# Nanobody mutations against a DUF3795 domain-containing protein

The target is a DUF3795 domain-containing protein from Eubacteriales.

Target sequence: MDKLIAYCGINCSTCPLFIATSTENISLKQELADKWGEIYKRTFDIEEMKCYGCKSGRKFFLSDKCNITQCNTSKGIHTCKQCSNSPCKRINEFYEWQKNNKTGVEFI

Starting nanobody, numbered sequentially rather than by an antibody scheme: QVQLVESGGGLVQAGGSLRLSCAASGFTDNYLLLAWYRQAPGKEREWVAAIIRKDGSTKYADSVKGRFTISRDNAKNTVYLQMNSLKPEDTAVYYCYVFEDYVYWGQGTQVTVSA

Modelled complex:
């Protein structure tokens, strides 16, 4: 199983937050906190800026409330691409939001 | 619009060296992250070296620390990866990566390290 492919289809291996986490680089974490703070309209602390992927035991804290992850796990599937209803409205809106806001995440 | 073109890949014997180049066009100094990634057959693409713009630091994956060096020549708009003491497990397609406003990739260059 590929732990670095998120349930929503984000490629965690190319995500800037994964790189900031893996390198333990405070400057990159701060720049991402600033950029994502404007995008998500909230303040991120440096301590919050860490993620090893949503399928790891050490994930971004917002992933605990991610309804896409909850949907996948309730169906016993590994990505939304495996869902018989894919692409659904929820995942399409998620893709468009990420693209339009230039978060720096990529989808497989 | 950023465009990236890698070169310098090839076949080399274990213990040898190669220098990869990534020529950038449309590139500005507003990037957050420059990196080299690699992808071995049947494996996921993984980062190996990075330059963080804000503090100018370089970072390396544990598997390449002490052997690989990432650098940038601002005058030529080129990112380099110097690869020394190459091992067969370094065999992969190497990709240049830039995070600026979007993520940009090169087309990749093949590196093959023979025993």
């Amino acid at each position: 199983m590929d732990k670095l492919i998120a349930y929503c289809g984000i490629n965690c291996s190319t995500c800037p937050l994964f790189i900031a986490t893996s390198t333990e680089n405070i400057s990159l974490k701060q720049e991402l906190a600033d950029k994502w703070g404007e995008i998500y309209k909230r303040t991120f602390d440096i301590e919050e800026m860490k993620c090893y992927g949503c399928k790891s035991g050490r994930k971004f804290f917002l992933s605990d409330k991610c309804n896409i992850t909850q949907c996948n796990t309730s169906k016993g599937i590994h990505t939304c691409k495996q869902c018989s209803n894919s692409p659904c409205k929820r995942i399409n809106e998620f893709y468009e939001w990420q693209k339009n806001n230039k978060t720096g995440v990529e989808f497989i | 619009q950023v465009q990236l073109v890698e070169s310098g890949g090839g076949l080399v014997q274990a213990g040898g060296s190669l220098r990869l180049s990534c020529a950038a066009s449309g590139f500005t100094d507003n990037y957050l992250l420059l990196a080299w990634y690699r992808q071995a057959p049947g494996k996921e693409r993984e980062w190996v070296a990075a330059i963080i713009r804000k503090d100018g630091s370089t970072k390396y994956a544990d598997s390449v620390k002490g052997r690989f060096t990432i650098s940038r020549d601002n005058a030529k708009n080129t990112v380099y990866l110097q690869m020394n003491s190459l091992k067969p497990e370094d065999t992969a397609v190497y990709y240049c990566y830039v995070f600026e406003d979007y993520v940009y990739w090169g087309q990749g260059t093949q590196v093959t390290v023979s025993a």

Every structure and binding outcome described here is computed rather than measured.

## CDR2 and CDR1 against the target's helices

In CDR2 of the binder, K59 rests against target T23. Does K59F give better predicted affinity than the starting design has?

Yes, predicted affinity is better, and this variant becomes the reference, the best design so far and the basis for the next round. F59 keeps T23 and also reaches target N25. A flat, uncharged ring probably covers this patch better than a flexible lysine does.

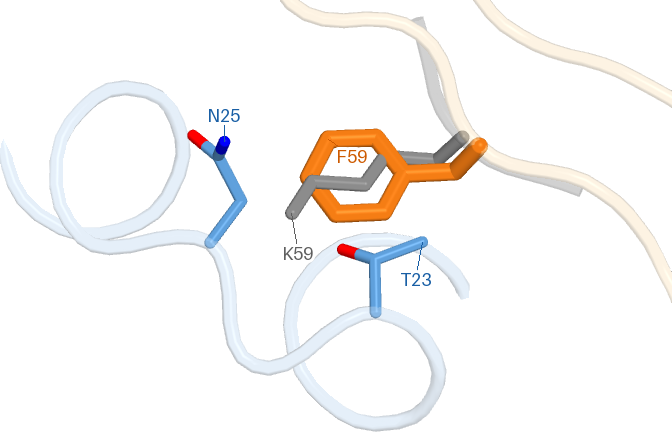
K59F beside target T23 and N25, with the old side chain gray, the new one orange and target residues blue, as in the other close-ups. Here and below, any dashes link polar atoms that lie close in one sampled model; only those that persist from model to model count as bonds in the text.

Binder L33, in CDR1, lies against the nonpolar target residues I19 and L28. Does L33Y improve recognition?

No, predicted recognition is essentially unaffected, and L33 stays. The tyrosine adds target P16, but binder Y97 loses its hydrogen bond to the backbone of target T14. Gain and loss may cancel.

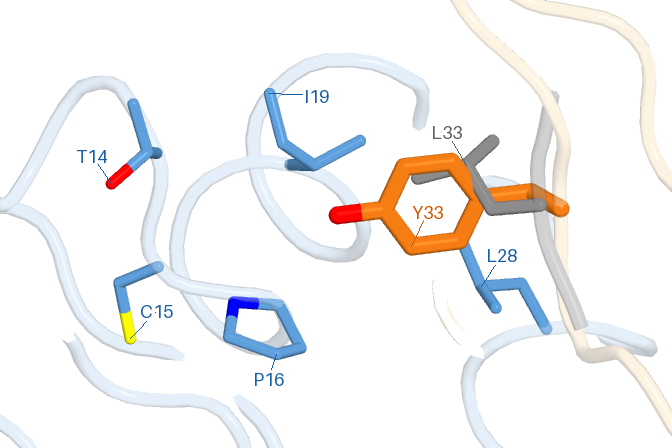
L33Y with target T14, C15, P16, I19 and L28.

## CDR3 and the neighbouring loops

Binder V103, in CDR3, touches E106 on a target strand. How would the affinity of a version differing only by V103I compare with the reference?

Predicted affinity is comparable, so valine is retained. I103 meets target T14 instead of E106, while binder Y37 and Y97 lose touch with target I19. The extra carbon seems to shift the packing without improving it.

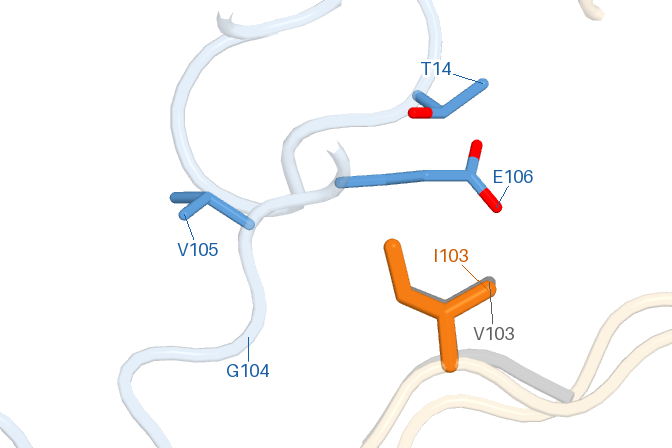
V103I with target T14, G104, V105 and E106.

The binder's L32, in CDR1, sits against E31 on a target helix. How would you characterise the binding outcome of L32Y?

Predicted binding is severely impaired, and the mutation is dropped. The modelling finds no reliable placement for the binder, so there are no new contacts to inspect. A long, rigid ring may be hard to accommodate against this helix.

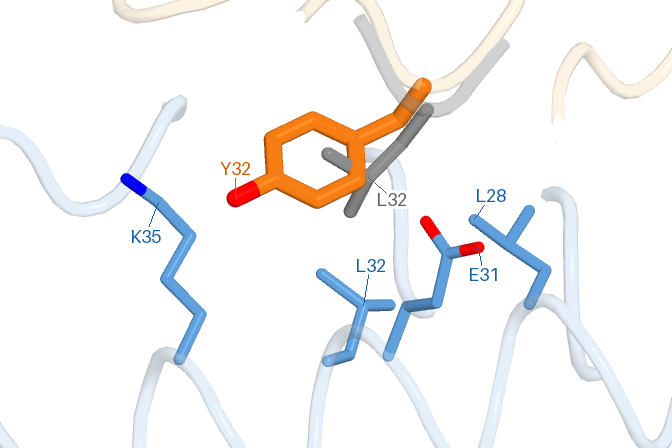
Binder L32Y with target L28, E31, L32 and K35.

Binder T58, in CDR2, makes no lasting contact. In CDR3, F99 nestles among target P16, L32, K35 and G104, and V103 touches E106. Is binding diminished in the T58I/F99L/V103A variant?

Yes, predicted binding is greatly diminished, and the reference stands. No dependable complex emerges. Shrinking the CDR3 side chains could leave gaps, but this round cannot assign blame to any one mutation.

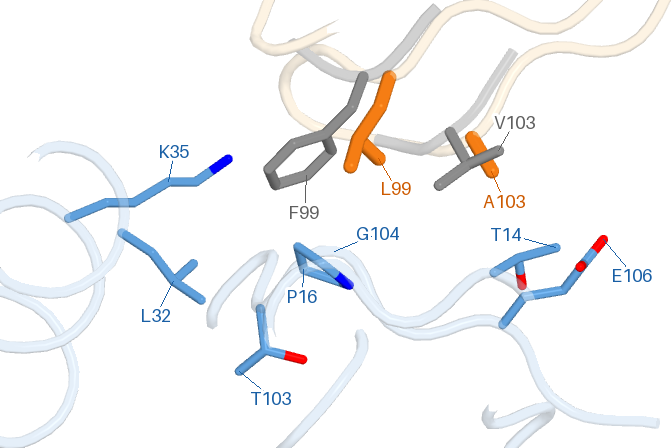
The F99L and V103A mutations with target T14, P16, L32, K35, T103, G104 and E106.

Does F99L alone, replacing the ring that lies among target P16, L32, K35 and G104, give better affinity than the reference has?

No, predicted affinity is far poorer, with the binder's position again uncertain, and F99 stays. This mutation would be enough to account for the previous result, leaving the effects of T58I and V103A unknown. Leucine is nonpolar too, so the likely problem is its fit in these surroundings.

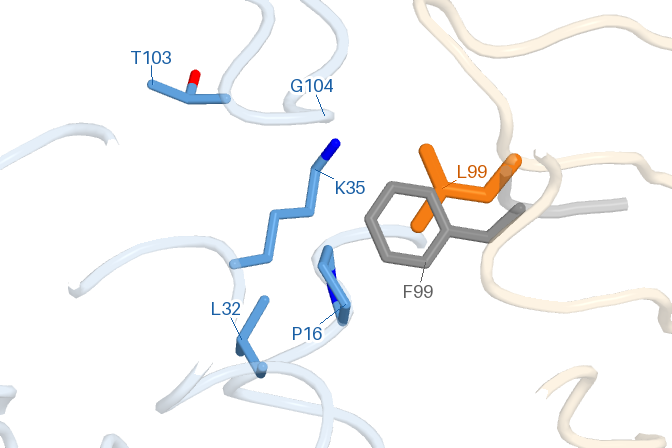
F99L with target P16, L32, K35, T103 and G104.

Binder F59 covers target T23 and N25, D101 in CDR3 only grazes K35, K102 and G104, and V103 touches E106. Does F59K/D101E/V103A improve recognition?

No, predicted recognition worsens sharply, and the set is discarded. No trustworthy binding mode is found. Restoring lysine gives up the first round's gain, but the starting design forms a modelled complex with K59, so the CDR3 mutations probably contribute. Their separate effects are unresolved.

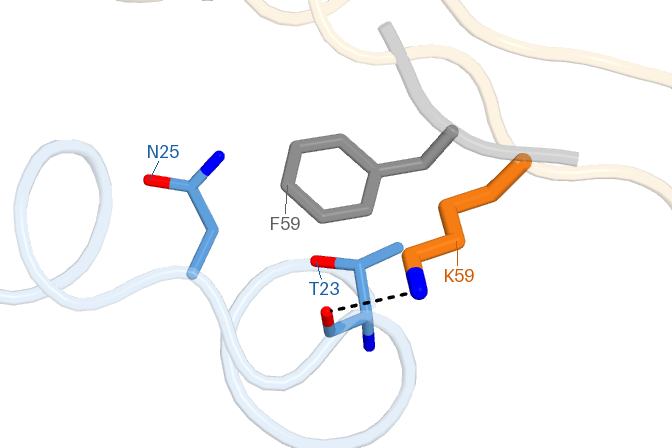
The F59K mutation with target T23 and N25.

Binder L33 touches target I19 and L28, F99 touches P16, L32, K35 and G104, and Y102 in CDR3 leans on K102. How would the affinity of an L33F/F99I/Y102G version compare?

Predicted affinity is roughly unchanged, and the reference is kept. F33 meets target P16 and L28, I99 holds only P16 and G104, and G102 makes no persistent contact. Given the F99L result, this shows that a ring at 99 is not always required. F33 may compensate near P16, or isoleucine may simply fit better than leucine.

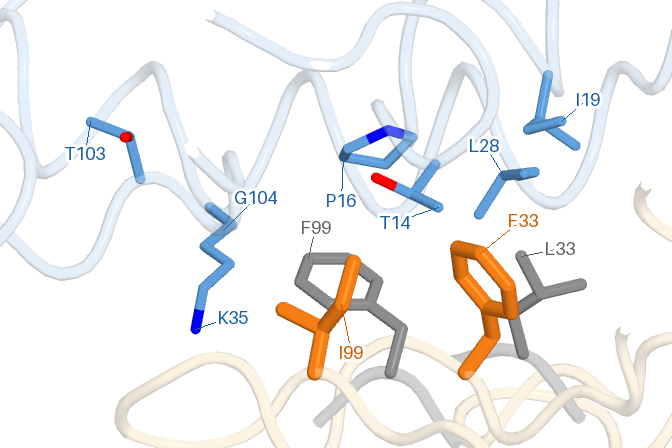
The F99I and L33F mutations with target T14, P16, I19, L28, K35, T103 and G104.

Binder V103 lies next to the acidic target residue E106. How would you characterise the outcome of placing a positive charge there with V103K?

Predicted binding is badly impaired, so valine remains. A salt bridge looks possible on paper, but the modelling cannot settle on a complex. Since valine and isoleucine both serve, the site probably prefers a compact, nonpolar side chain to a long, charged one.

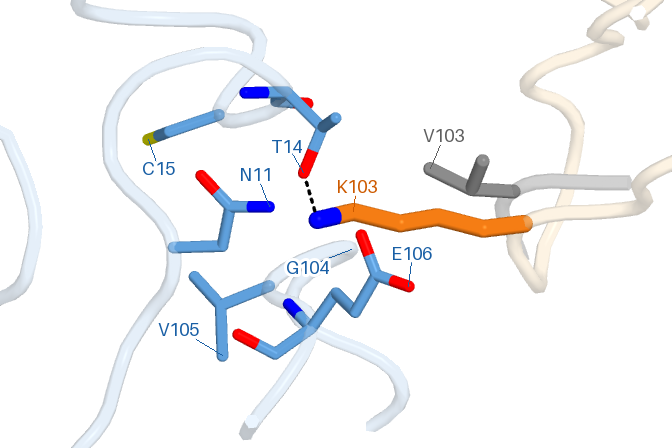
V103K with target N11, T14, C15, G104, V105 and E106.

Binder Y102 leans on K102 in a target loop. Is binding diminished in the Y102Q variant?

No, predicted binding is enhanced, and this becomes the reference. Q102 merely brushes target G104. Elsewhere, binder L32 gains contact with target L32 and binder W47 with target I19, while binder W105 loses its packing against E106. The glutamine's own contacts do not explain the gain, though removing the ring may let the binder settle differently.

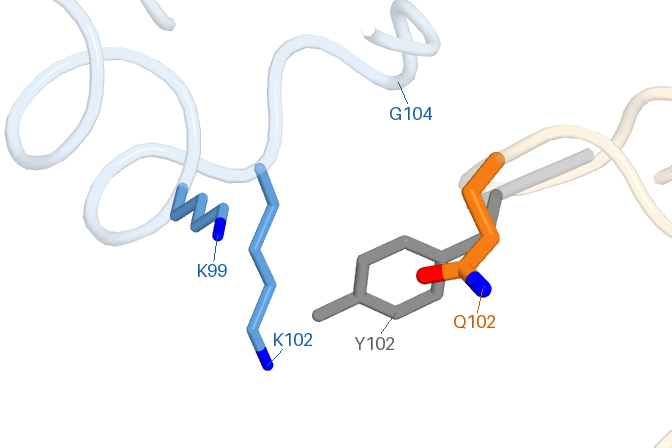
Y102Q with target K99, K102 and G104.

## Around the target helix bearing S27 to K35

Binder I52, in CDR2, touches target N25 and L28. Does I52M give better affinity than the reference has?

Yes, predicted affinity is better, and M52 is carried forward. It leaves N25 and lies along target S27, L28 and E31. Unbranched and flexible, methionine can probably follow the helix surface more closely than isoleucine.

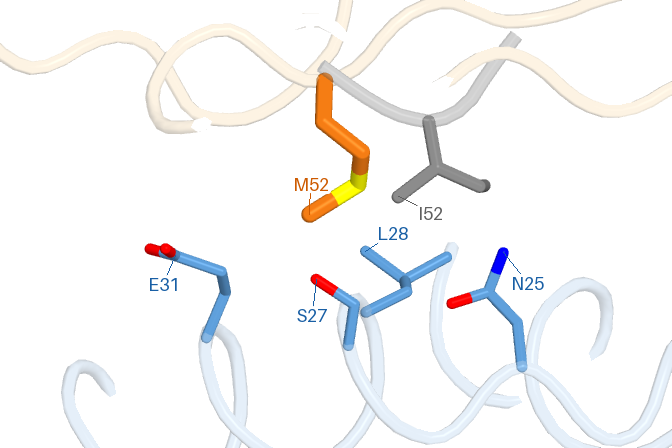
I52M with target N25, S27, L28 and E31.

By now binder F59 sits among target I19, N25 and L28. Does adding a hydroxyl through F59Y improve recognition?

No, predicted recognition is much worse, and F59 stays. The variant has no convincing docked arrangement. The hydroxyl may crowd the site or be buried without a hydrogen-bond partner, a cost that lysine could have avoided by bending toward solvent.

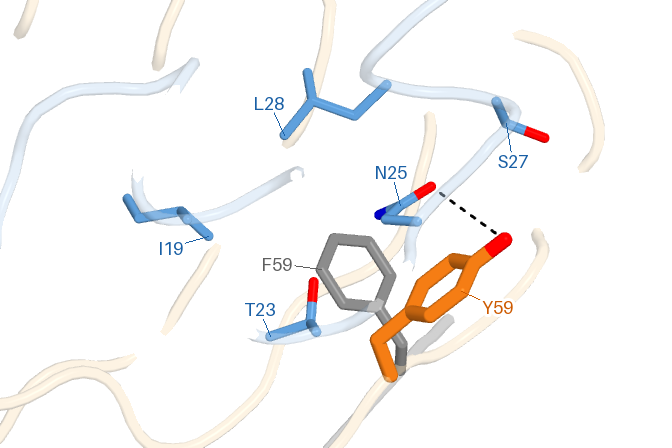
F59Y with target I19, T23, N25, S27 and L28.

Binder L32 now touches target E31 and L32. How would the affinity of a version differing only by L32M compare?

Predicted affinity is about the same, so the mutation is not adopted in this round. M32 extends to target L28 and K35 as well, and binder F59 regains T23, yet the wider contact brings no clear benefit. Together with L32Y, this suggests that the position accepts aliphatic chains more readily than a bulky ring.

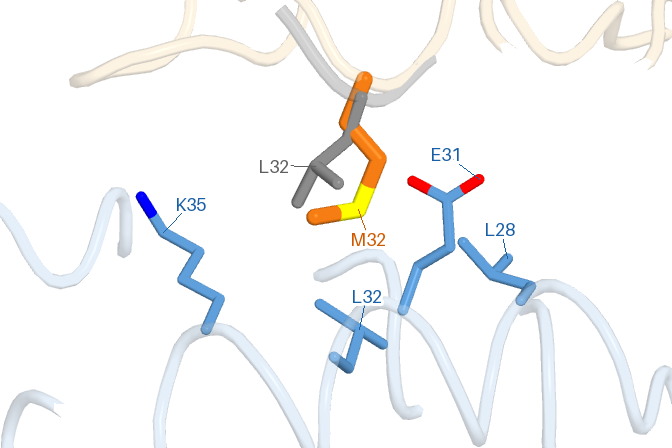
Binder L32M with target L28, E31, L32 and K35.

Binder F99 still lies among target P16, L32, K35 and G104. How would you characterise the binding outcome of F99H?

Predicted binding is heavily impaired, with no credible placement of the binder, and the reference is unchanged. Histidine keeps a ring, but a smaller and more polar one that probably suits the nonpolar surfaces of target P16 and L32 poorly.

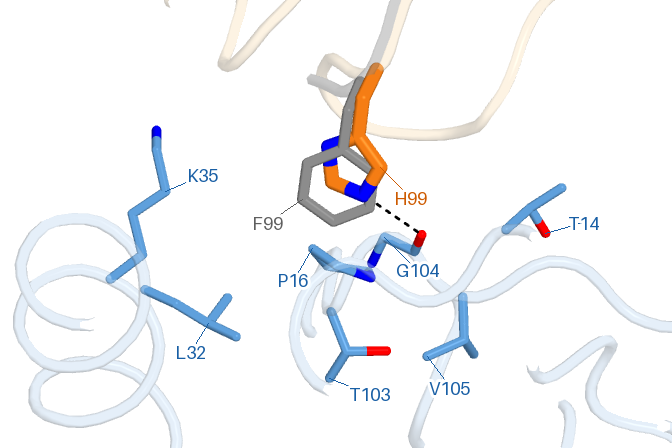
F99H with target T14, P16, L32, K35, T103, G104 and V105.

Binder L32 touches target E31 and L32, S57 in CDR2 currently has no stable partner, and F99 contacts P16, L32, K35 and G104. Is binding diminished in the L32M/S57N/F99Y variant?

No, it is predicted to be enhanced, and all three mutations enter the reference. M32 again spans target L28, E31, L32 and K35, and N57 hydrogen-bonds to N25. Y99 keeps the phenylalanine's contacts and adds a hydrogen bond to the backbone of target T103. Since L32M alone is neutral, the new hydrogen bonds are plausible contributors, but neither S57N nor F99Y is tested separately.

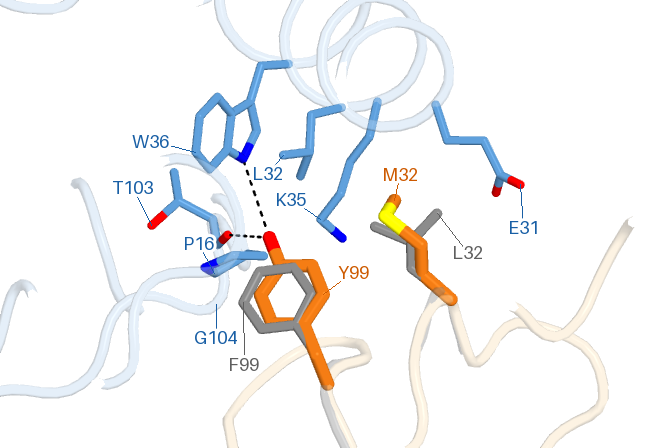
The binder's F99Y and L32M mutations with target P16, E31, L32, K35, W36, T103 and G104.

## The rim of the interface

Binder N30, in CDR1, has no consistent contact with the target. Does N30D give better affinity than the reference has?

No, predicted affinity is about equal, and N30 stays. D30 finds no partner either, so the added charge is probably too distant to matter.

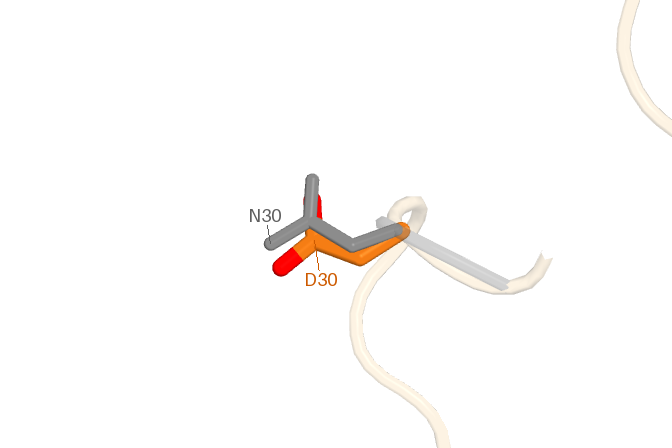
N30D, with no target residue close enough to be drawn.

Binder K54, in CDR2, rests against target E31. Does K54S improve recognition?

No, predicted recognition is effectively unaffected, and lysine is kept. S54 hydrogen-bonds to E31, and binder D55 no longer sits close to that like charge. These benefits may only offset the loss of lysine's packing and positive charge.

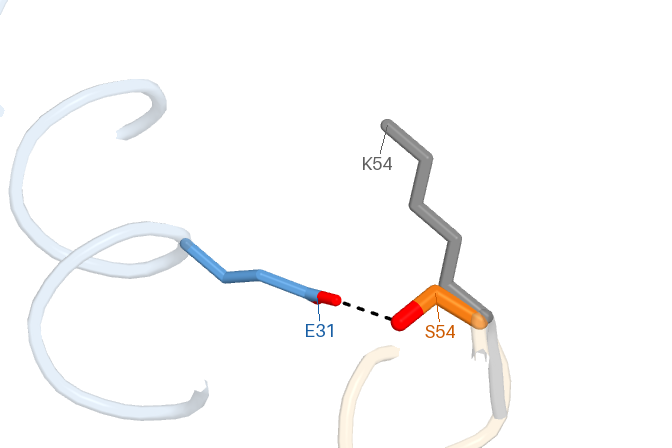
K54S with target E31.

## What this target wants from a binder

The best design carries L32M, I52M, S57N, K59F, F99Y and Y102Q. Its predicted binding is far better than that of the starting nanobody, although the modelled interface is only moderately certain.

Final sequence: QVQLVESGGGLVQAGGSLRLSCAASGFTDNYMLLAWYRQAPGKEREWVAAIMRKDGNTFYADSVKGRFTISRDNAKNTVYLQMNSLKPEDTAVYYCYVYEDQVYWGQGTQVTVSA

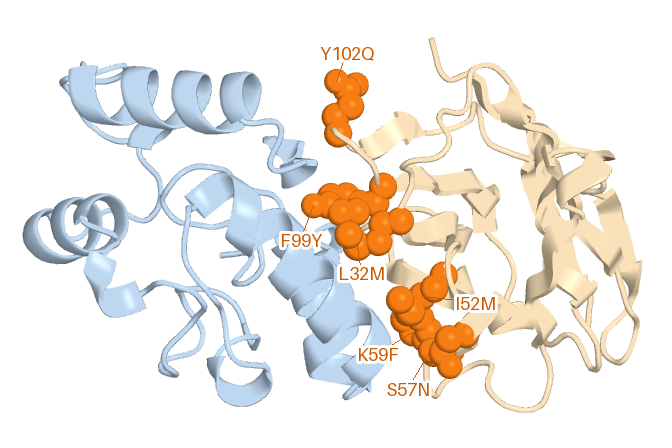
The whole final complex, with the target pale blue, the binder pale orange and side chains that differ from the start as orange spheres.

Along the target's helices, the predictions favor nonpolar side chains of the proper shape: phenylalanine at binder position 59 over I19, T23, N25 and L28, methionine at 52 along S27 to E31, and leucine or methionine at 32. In CDR3, they favor phenylalanine or tyrosine at 99, between target P16, L32, K35 and G104, with valine or isoleucine at 103 and glutamine over tyrosine at 102. Binder positions 30, 33 and 54 tolerate the substitutions tried.

The modelled hydrogen bonds tie binder Y37, Y97 and Y99 to the backbone of target S13, T14 and T103, respectively. Binder D55 also bonds to target S27, N57 to N25, and W105 to E106. None of these bonds is tested in isolation.

The predictions argue against tyrosine at binder positions 32 and 59, lysine at 103, and leucine or histidine at 99. More contacts or a nearby opposite charge do not by themselves improve predicted binding, and the favored side chains appear to be those that fit the local surface.